# Mutating an antibody against STN1

The target is STN1 from asterid plants, a subunit of the telomere-associated CST complex. Its binding site combines a helical region, bearing both hydrophobic and charged side chains, with neighbouring strands and loops.

Target sequence: MPLSRAEALGVVASRELKPDKFLKFIIDDGTGCITCILWLNQLHSPYFSRRNPSDVRLIANMATSFASQIQLGVVVRVRGRITAYRGPLQITVSDVVVERDPNVEILHWLECIKLAHFPD

Starting antibody Fv: VH: QVHLVQSGAEVKEPGSSVTVSCKASGGTLRNSIISWVRQAPGQGLEWMGGIAPIIGKTTSAQRFQGRVTFTADESTTTVYMDLSSLRSDDTAVYYCARISLRFSEYDPEPYYTPFDSWGQGTLVTVSS VL: EIVMTQSPATLSLSSGERATLSCRASRSINDFLAWYQQKPGQAPRLLIYDASNLETGFSARFAGSGSGTEFTLTISSLQSEDSAIYYCQQDYNLKGLTFGQGTKVEIK

Predicted structure:
Amino acid sequence: MPLSRAEALGVVASRELKPDKFLKFIIDDGTGCITCILWLNQLHSPYFSRRNPSDVRLIANMATSFASQIQLGVVVRVRGRITAYRGPLQITVSDVVVERDPNVEILHWLECIKLAHFPD
Amino acid sequence: QVHLVQSGAEVKEPGSSVTVSCKASGGTLRNSIISWVRQAPGQGLEWMGGIAPIIGKTTSAQRFQGRVTFTADESTTTVYMDLSSLRSDDTAVYYCARISLRFSEYDPEPYYTPFDSWGQGTLVTVSS
Amino acid sequence: EIVMTQSPATLSLSSGERATLSCRASRSINDFLAWYQQKPGQAPRLLIYDASNLETGFSARFAGSGSGTEFTLTISSLQSEDSAIYYCQQDYNLKGLTFGQGTKVEIK
Repeated sequence: MPLSRAEALGVVASRELKPDKFLKFIIDDGTGCITCILWLNQLHSPYFSRRNPSDVRLIANMATSFASQIQLGVVVRVRGRITAYRGPLQITVSDVVVERDPNVEILHWLECIKLAHFPD
Repeated sequence: QVHLVQSGAEVKEPGSSVTVSCKASGGTLRNSIISWVRQAPGQGLEWMGGIAPIIGKTTSAQRFQGRVTFTADESTTTVYMDLSSLRSDDTAVYYCARISLRFSEYDPEPYYTPFDSWGQGTLVTVSS
Repeated sequence: EIVMTQSPATLSLSSGERATLSCRASRSINDFLAWYQQKPGQAPRLLIYDASNLETGFSARFAGSGSGTEFTLTISSLQSEDSAIYYCQQDYNLKGLTFGQGTKVEIK
């Protein structure tokens, strides 16, 4: 099944952290809930296996600290690919931004209304 | 999109210090290592060191140890390079450049790219 | 410190010719090698990462190859907009990044 890219903005309604594996979280965008997964497996990555362990630990610590900002009640903007990992569809995250400006949430709603009239 | 915007050109006297700022426009630097690279007139690129703001880790190239300091503001939207005890051979354009930690969309394979974003450069001139 | 050595210092070719730029590392860096393009008055731009991955926004005329200590950047058909200085850079050691001295590519 072809999967498309997605962008979503919403409040983190739940989260599950598996250290060195993933952060799974649900965002509530006012119309529904969207499941997201952010992979945290740098220590086990084949891409990083060719690199020295201290640099990989640095990168893993950064990723873990980045993921720790995604807490219950925080507004986040998520970009990624819609995937079907282990069941229902979810966003495999490629980018996350923590949004603190309440106007960002309003602007996102206006963009969603615009996209609903002109689907890509 | 995150764009890196640096502070303006400076003219300094020998023995003084300079601070160059590098601000993320349209985002934060939480997923980044911000490095500083300088280029003397007509010369190549020289890495000076950098900072991983999210964890507060800094690294300085050996030739700048004791003279360079890297800091970030609390919001991690601006990083700073302080270079002290300036001398005439410190005259250069100073760039900030970003290494971003990236997450794979297609499988759980994280990666990064080196220096995928550069500031516009800041000319620091040290007069004799 | 990992020393990166580029050759030649200057490469003068006619439009349409194949350009070959070399970069040598003083020790193995596996494939953790990047190439940057810098035009006068501009910041460098990332061109190639991980030795062979072309960055978005560059023509497929650019290709990187190599591993270990020997690396090559090839421009298959040189165009006027390719006149620039090209730098290689290892990111094998994130606590000690180093650049080559650059290769200037110019059109006769």

Antibody residues carry H: for the heavy chain or L: for the light chain and are numbered sequentially along each; target residues have no prefix. All structures and binding outcomes here are computed, and none has been measured. Each mutant is made from, and compared with, the working design, meaning the best so far.

## Mutant 1: H:R30S/L:D91N/L:K95Q

H:R30 touches F66 and hydrogen-bonds to Q69, the L:D91 backbone bonds to R51, and L:K95 forms a salt bridge with D55. What happens when all three become neutral?

Result: A predicted gain, and this becomes the working design. H:S30 stays against F66 and hydrogen-bonds to D95, while L:N91 has no lasting contact. L:Q95 bonds to D55 and the S54 backbone and touches L58. Neutral polar groups may suffice here, but no single mutation can take the credit.

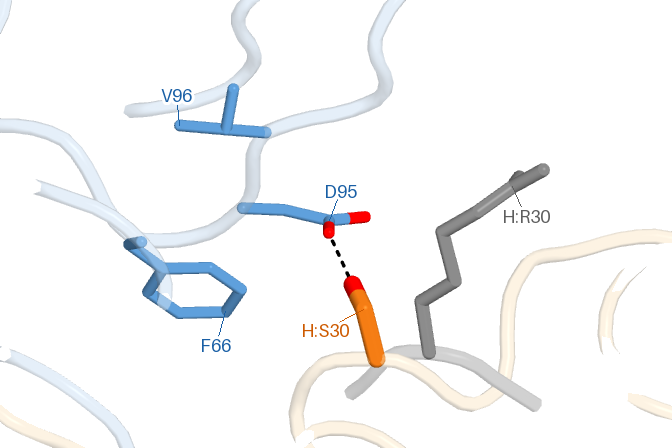
H:R30S near F66, D95 and V96, with the old binder overlaid on the new pose, the old side chain gray, the new one orange and target residues blue. Dashes in these pictures mark polar contacts in a single prediction; only those that persist from model to model count as bonds in the text.

## Mutant 2: L:N93S

L:N93, in CDR-L3, only grazes N52 and D55. Does a smaller polar side chain matter?

Result: The mutation brings a predicted loss and is dropped. Serine grazes the same residues, so the contacts do not explain the outcome.

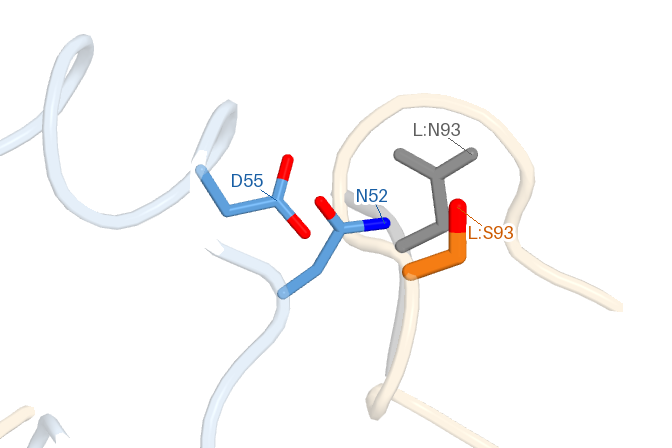
L:N93S beside target residues N52 and D55.

## Mutant 3: H:P108I/L:D31W/L:Q95N

H:P108 rests on R81, L:D31 pairs with the charge of R50, and L:Q95 contacts S54, D55 and L58. How do two bulkier residues and a shorter amide fare?

Result: A predicted loss; the working design stands. H:I108 has no stable contact, L:W31 lies against R50 without a salt bridge, and L:N95 scarcely reaches S54 and D55. The missing polar bonds are a plausible cause.

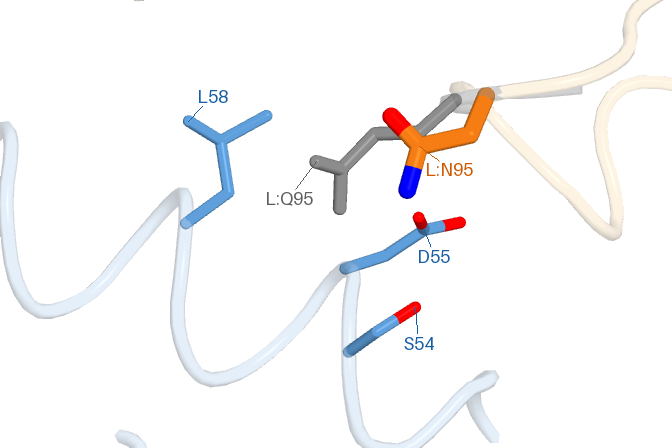
L:Q95N with target residues S54, D55 and L58.

## Mutant 4: H:I54N/H:F103Q/H:Y106K

H:I54 and H:F103 both cover M62 and F66, with H:F103 also reaching I59, while H:Y106 touches W39. What do more polar side chains do here?

Result: They give a predicted loss and are not kept. The antibody shifts: H:N54 bonds to the M62 backbone, H:Q103 moves to T92, and H:K106 finds no steady partner. The hydrophobic helix face probably needs nonpolar cover.

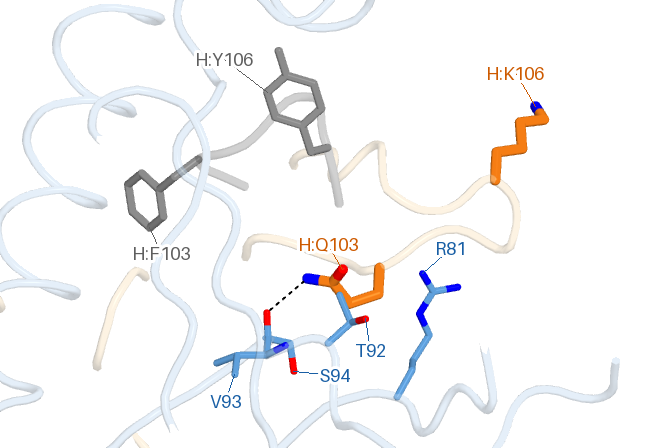
H:F103Q/H:Y106K near R81, T92, V93 and S94, with the old binder overlaid on the new pose.

## Mutant 5: H:Y112I

H:Y112, in CDR-H3, lies against R51. What follows from exchanging its ring for a branched aliphatic side chain?

Result: A predicted gain, so H:Y112I is carried forward. Isoleucine touches both R51 and I59, and its backbone hydrogen-bonds to Y47. Its compact shape may fit better between I59 and the hydrocarbon stem of R51.

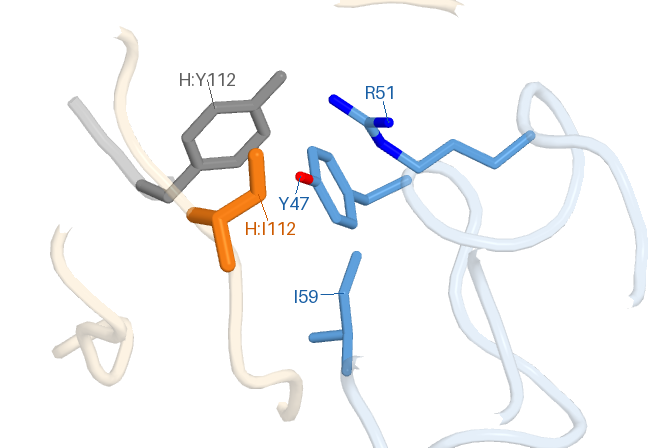
H:Y112I among Y47, R51 and I59, with the old binder overlaid on the new pose.

## Mutant 6: H:E109G

H:E109, in CDR-H3, touches S45 and Y47 and hydrogen-bonds to both, to Y47 through its backbone. What happens without this side chain?

Result: H:E109G joins the working design with a predicted gain. Glycine only brushes W39, and H:P108 loses contact with N41, so the contacts do not explain it. Glycine may relax the loop or avoid the cost of partly burying a side chain.

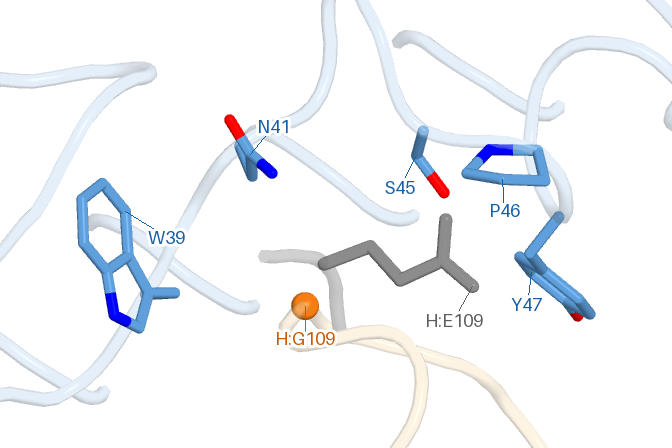
H:E109G near W39, N41, S45, P46 and Y47.

## Mutant 7: H:I112Y

H:I112 contacts R51 and I59, with a backbone bond to Y47. How does tyrosine fare now that H:G109 is in place?

Result: The reversal is a predicted loss, and isoleucine stays. Tyrosine keeps the Y47 bond and I59 contact but meets M62 instead of R51. Isoleucine is favored with either residue at H:109, suggesting a preference for its shape.

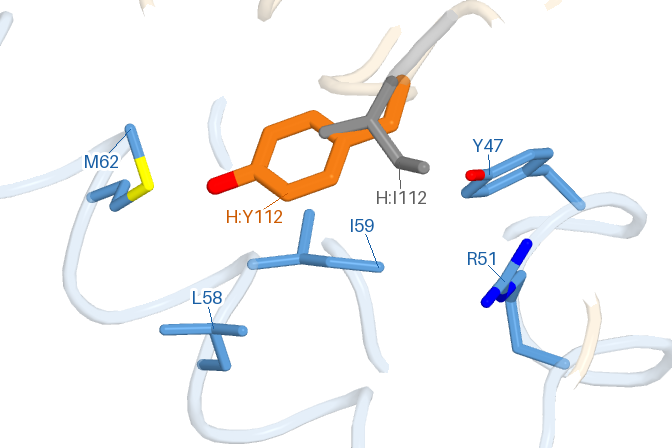
H:I112Y with Y47, R51, L58, I59 and M62.

## Mutant 8: H:E105D

H:E105, in CDR-H3, forms a salt bridge with R5 and lies across strand residues G80, R81 and S94. Does the acid's length matter?

Result: The prediction is essentially unchanged, and glutamate stays. Aspartate keeps the salt bridge, touches T92 and adds hydrogen bonds to S94 and the R81 backbone. The shared charge may matter more than those extras.

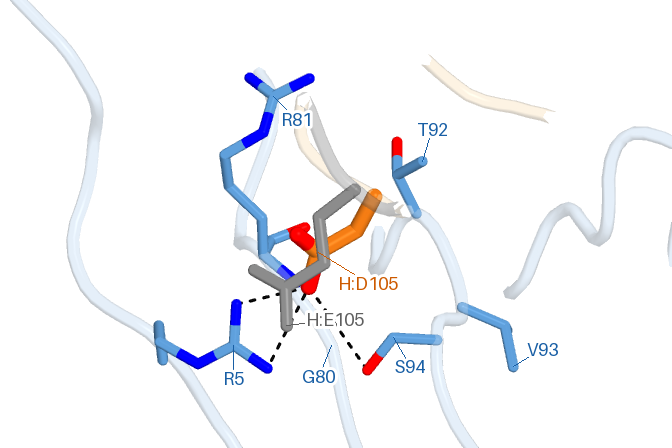
H:E105D beside R5, G80, R81, T92, V93 and S94.

## Mutant 9: H:L101Y

H:L101, in CDR-H3, sits against helix residues M62 and A63. What does an aromatic ring do there?

Result: A predicted loss leaves leucine in place. Tyrosine touches I59 and M62 and bonds to the A63 backbone, but the antibody moves and H:E105 loses its R5 salt bridge. The ring is probably too bulky for the previous arrangement.

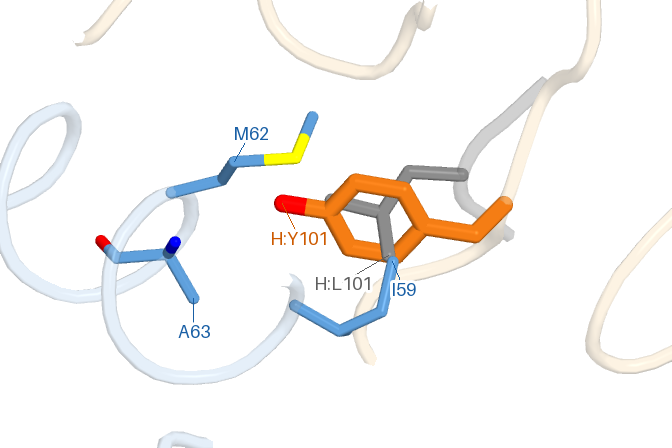
H:L101Y near I59, M62 and A63, with the old binder overlaid on the new pose.

## Mutant 10: H:G109E/H:I112Y/L:Q95K

H:G109 skims W39, H:I112 contacts Y47, R51 and I59, and L:Q95 hydrogen-bonds to D55. What if all three return to their starting identities?

Result: The predicted loss is large, and the working design stands. H:Y112 bonds to R51 and touches I59, but H:E109 and L:K95 hardly engage the target. The heavy-chain reversals probably contribute, given the single mutants at those positions; the share of L:Q95K is unknown.

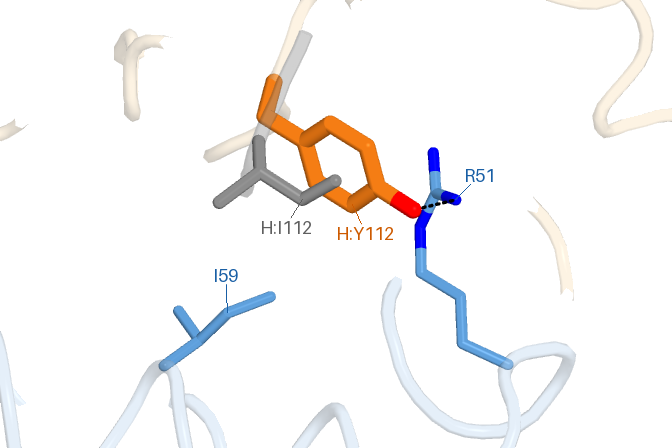
H:I112Y beside R51 and I59, with the old binder overlaid on the new pose.

## Mutant 11: H:I55V/H:F103L/L:Y92L

H:I55 touches N61 and M62, H:F103 nestles among L38, A63, F66 and S94, and L:Y92 meets R51 and N52. How do smaller aliphatic residues compare?

Result: This mutant is set aside with a predicted loss. H:V55 keeps its partners, but H:L103 makes only a backbone bond to Q42, and L:L92 makes only faint contact. The antibody shifts and loses the R5 salt bridge. One or both rings may help hold it in position.

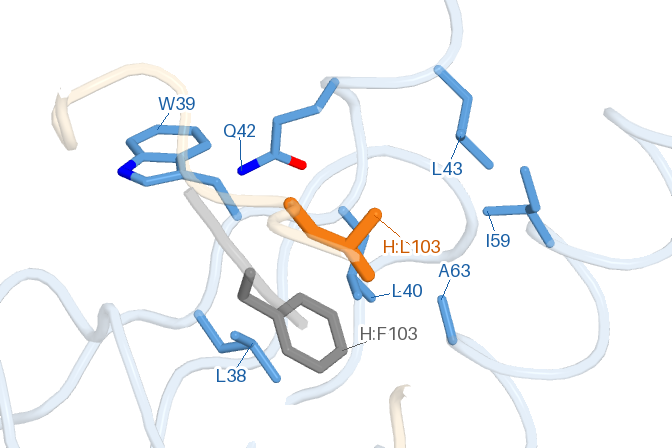
H:F103L among L38, W39, L40, Q42, L43, I59 and A63.

## Mutant 12: H:N31L

H:N31, in CDR-H1, leans on F66. Does that ring prefer a nonpolar neighbour?

Result: No appreciable change is predicted, so asparagine stays. Leucine also touches F66, suggesting that either chemistry serves. Elsewhere, L:Q95 loses its bond to D55.

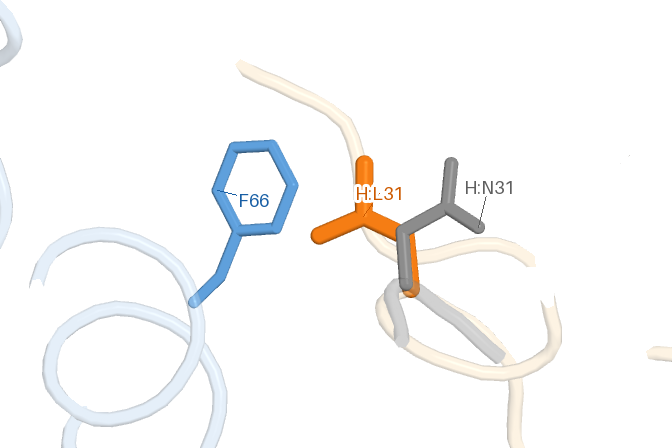
H:N31L next to target residue F66.

## Mutant 13: H:P110I

H:P110, in CDR-H3, fits among L40, Q42, F48 and A63. What happens when isoleucine replaces its ring?

Result: Proline is retained, as the swap gives a predicted loss. Isoleucine keeps Q42 and F48 and reaches I59, but leaves L40 and A63; H:F103 also loses A63. Proline's constrained backbone may shape the loop for this surface.

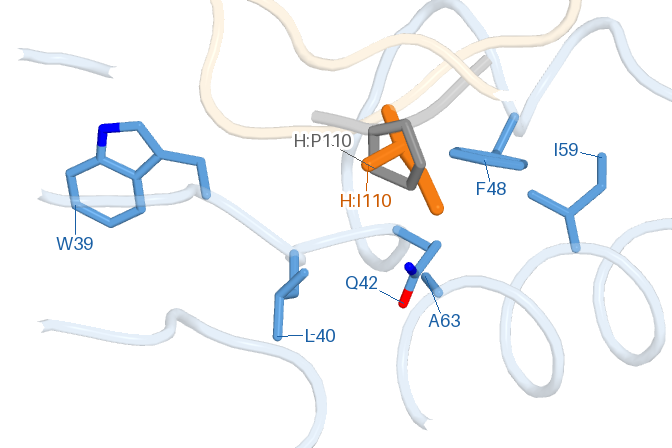
H:P110I with W39, L40, Q42, F48, I59 and A63.

## Mutant 14: H:I33L

H:I33, in CDR-H1, rests against M62. Does moving its branch point matter?

Result: Predicted binding is about level, and isoleucine stays. Leucine only skims L58 and M62, and the bond between L:Q95 and D55 disappears. Neither that bond nor close packing at H:33 appears essential.

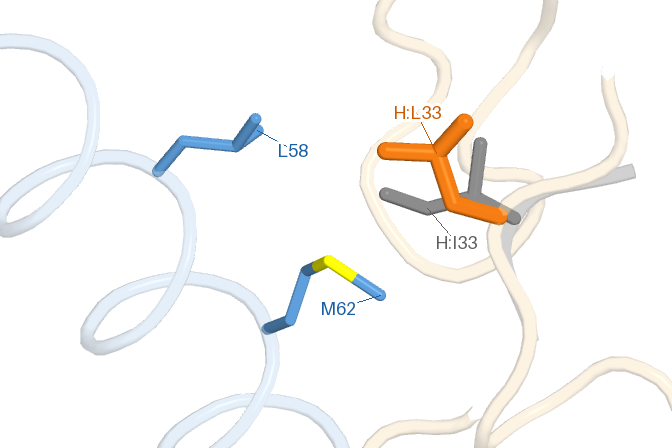
H:I33L near target residues L58 and M62.

## Mutant 15: H:F103P/H:Y111L/L:Q95L

H:F103 contacts L38, A63, F66 and S94, H:Y111 lies against Y47, and L:Q95 bonds to D55. What do a proline and two leucines bring?

Result: A predicted loss, so none is kept. H:P103 moves to Q42, H:L111 meets F48, R51 and I59, and L:L95 hardly touches the target. The pose changes and the R5 salt bridge breaks. Every mutant replacing H:F103 moves the antibody, suggesting an anchoring role, though none isolates it.

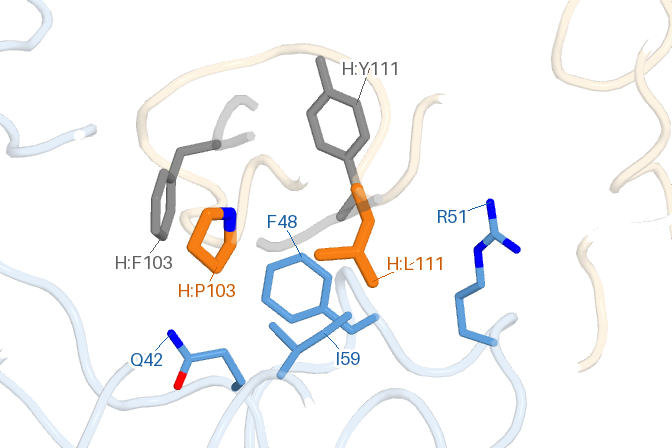
H:F103P/H:Y111L near Q42, F48, R51 and I59, with the old binder overlaid on the new pose.

## Mutant 16: H:G109Y

H:G109 makes only glancing contact with W39. How does a large, uncharged side chain fare here?

Result: Tyrosine yields a predicted loss, and glycine stays. The ring touches S45 and Y47, as glutamate can. Since both trail glycine, backbone freedom or small size probably counts for more than those contacts.

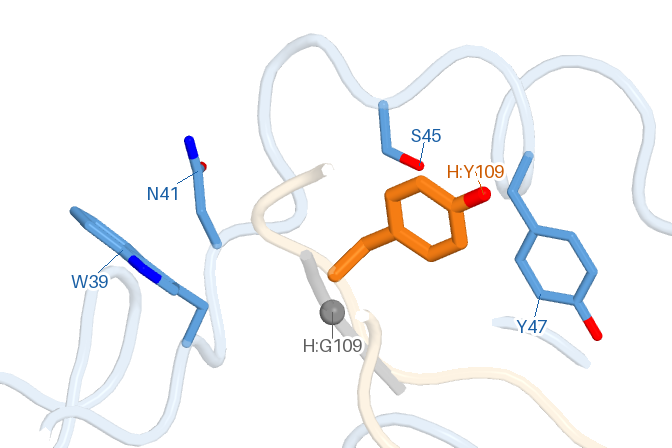
H:G109Y beside W39, N41, S45 and Y47.

## The resulting design

Mutant 6 is the best overall, carrying H:R30S/H:E109G/H:Y112I/L:D91N/L:K95Q. It shows a large predicted gain over the start, and its interface is modelled with confidence.

Final sequence: VH: QVHLVQSGAEVKEPGSSVTVSCKASGGTLSNSIISWVRQAPGQGLEWMGGIAPIIGKTTSAQRFQGRVTFTADESTTTVYMDLSSLRSDDTAVYYCARISLRFSEYDPGPYITPFDSWGQGTLVTVSS VL: EIVMTQSPATLSLSSGERATLSCRASRSINDFLAWYQQKPGQAPRLLIYDASNLETGFSARFAGSGSGTEFTLTISSLQSEDSAIYYCQQNYNLQGLTFGQGTKVEIK

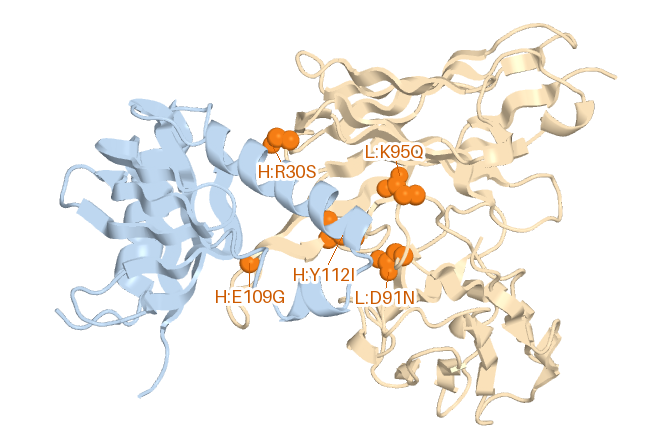
The whole final complex, with the target pale blue, the binder pale orange and side chains that differ from the start as orange spheres.

## What STN1 wants from a binder

The predictions favor nonpolar cover for the helix face formed by I59, M62, A63 and F66. H:I54, H:I55, H:L101, H:F103, H:P110 and H:I112 supply much of it. Single mutants support leucine over tyrosine at H:101, proline over isoleucine at H:110, and isoleucine over tyrosine at H:112. Within the same loop, they favor glycine at H:109 despite its minimal contact. The case for phenylalanine at H:103 rests on combined mutations.

Around this patch, the favored models place acids opposite arginines: glutamate or aspartate at H:105 for R5, and L:D31 for R50. Aromatic H:Y111, L:F32 and L:Y92 cover the stretch containing Y47, R50 and R51. Neutral polar residues at H:30, L:91 and L:95 are favored as a set, and asparagine is preferred to serine at L:93. H:31 and H:33 both tolerate leucine.

The predictions argue against bulky rings at H:101, H:109 and H:112, against making the hydrophobic core polar, and against changes that pull CDR-H3 away from R5. They reward the apparent fit of that loop more consistently than added contacts.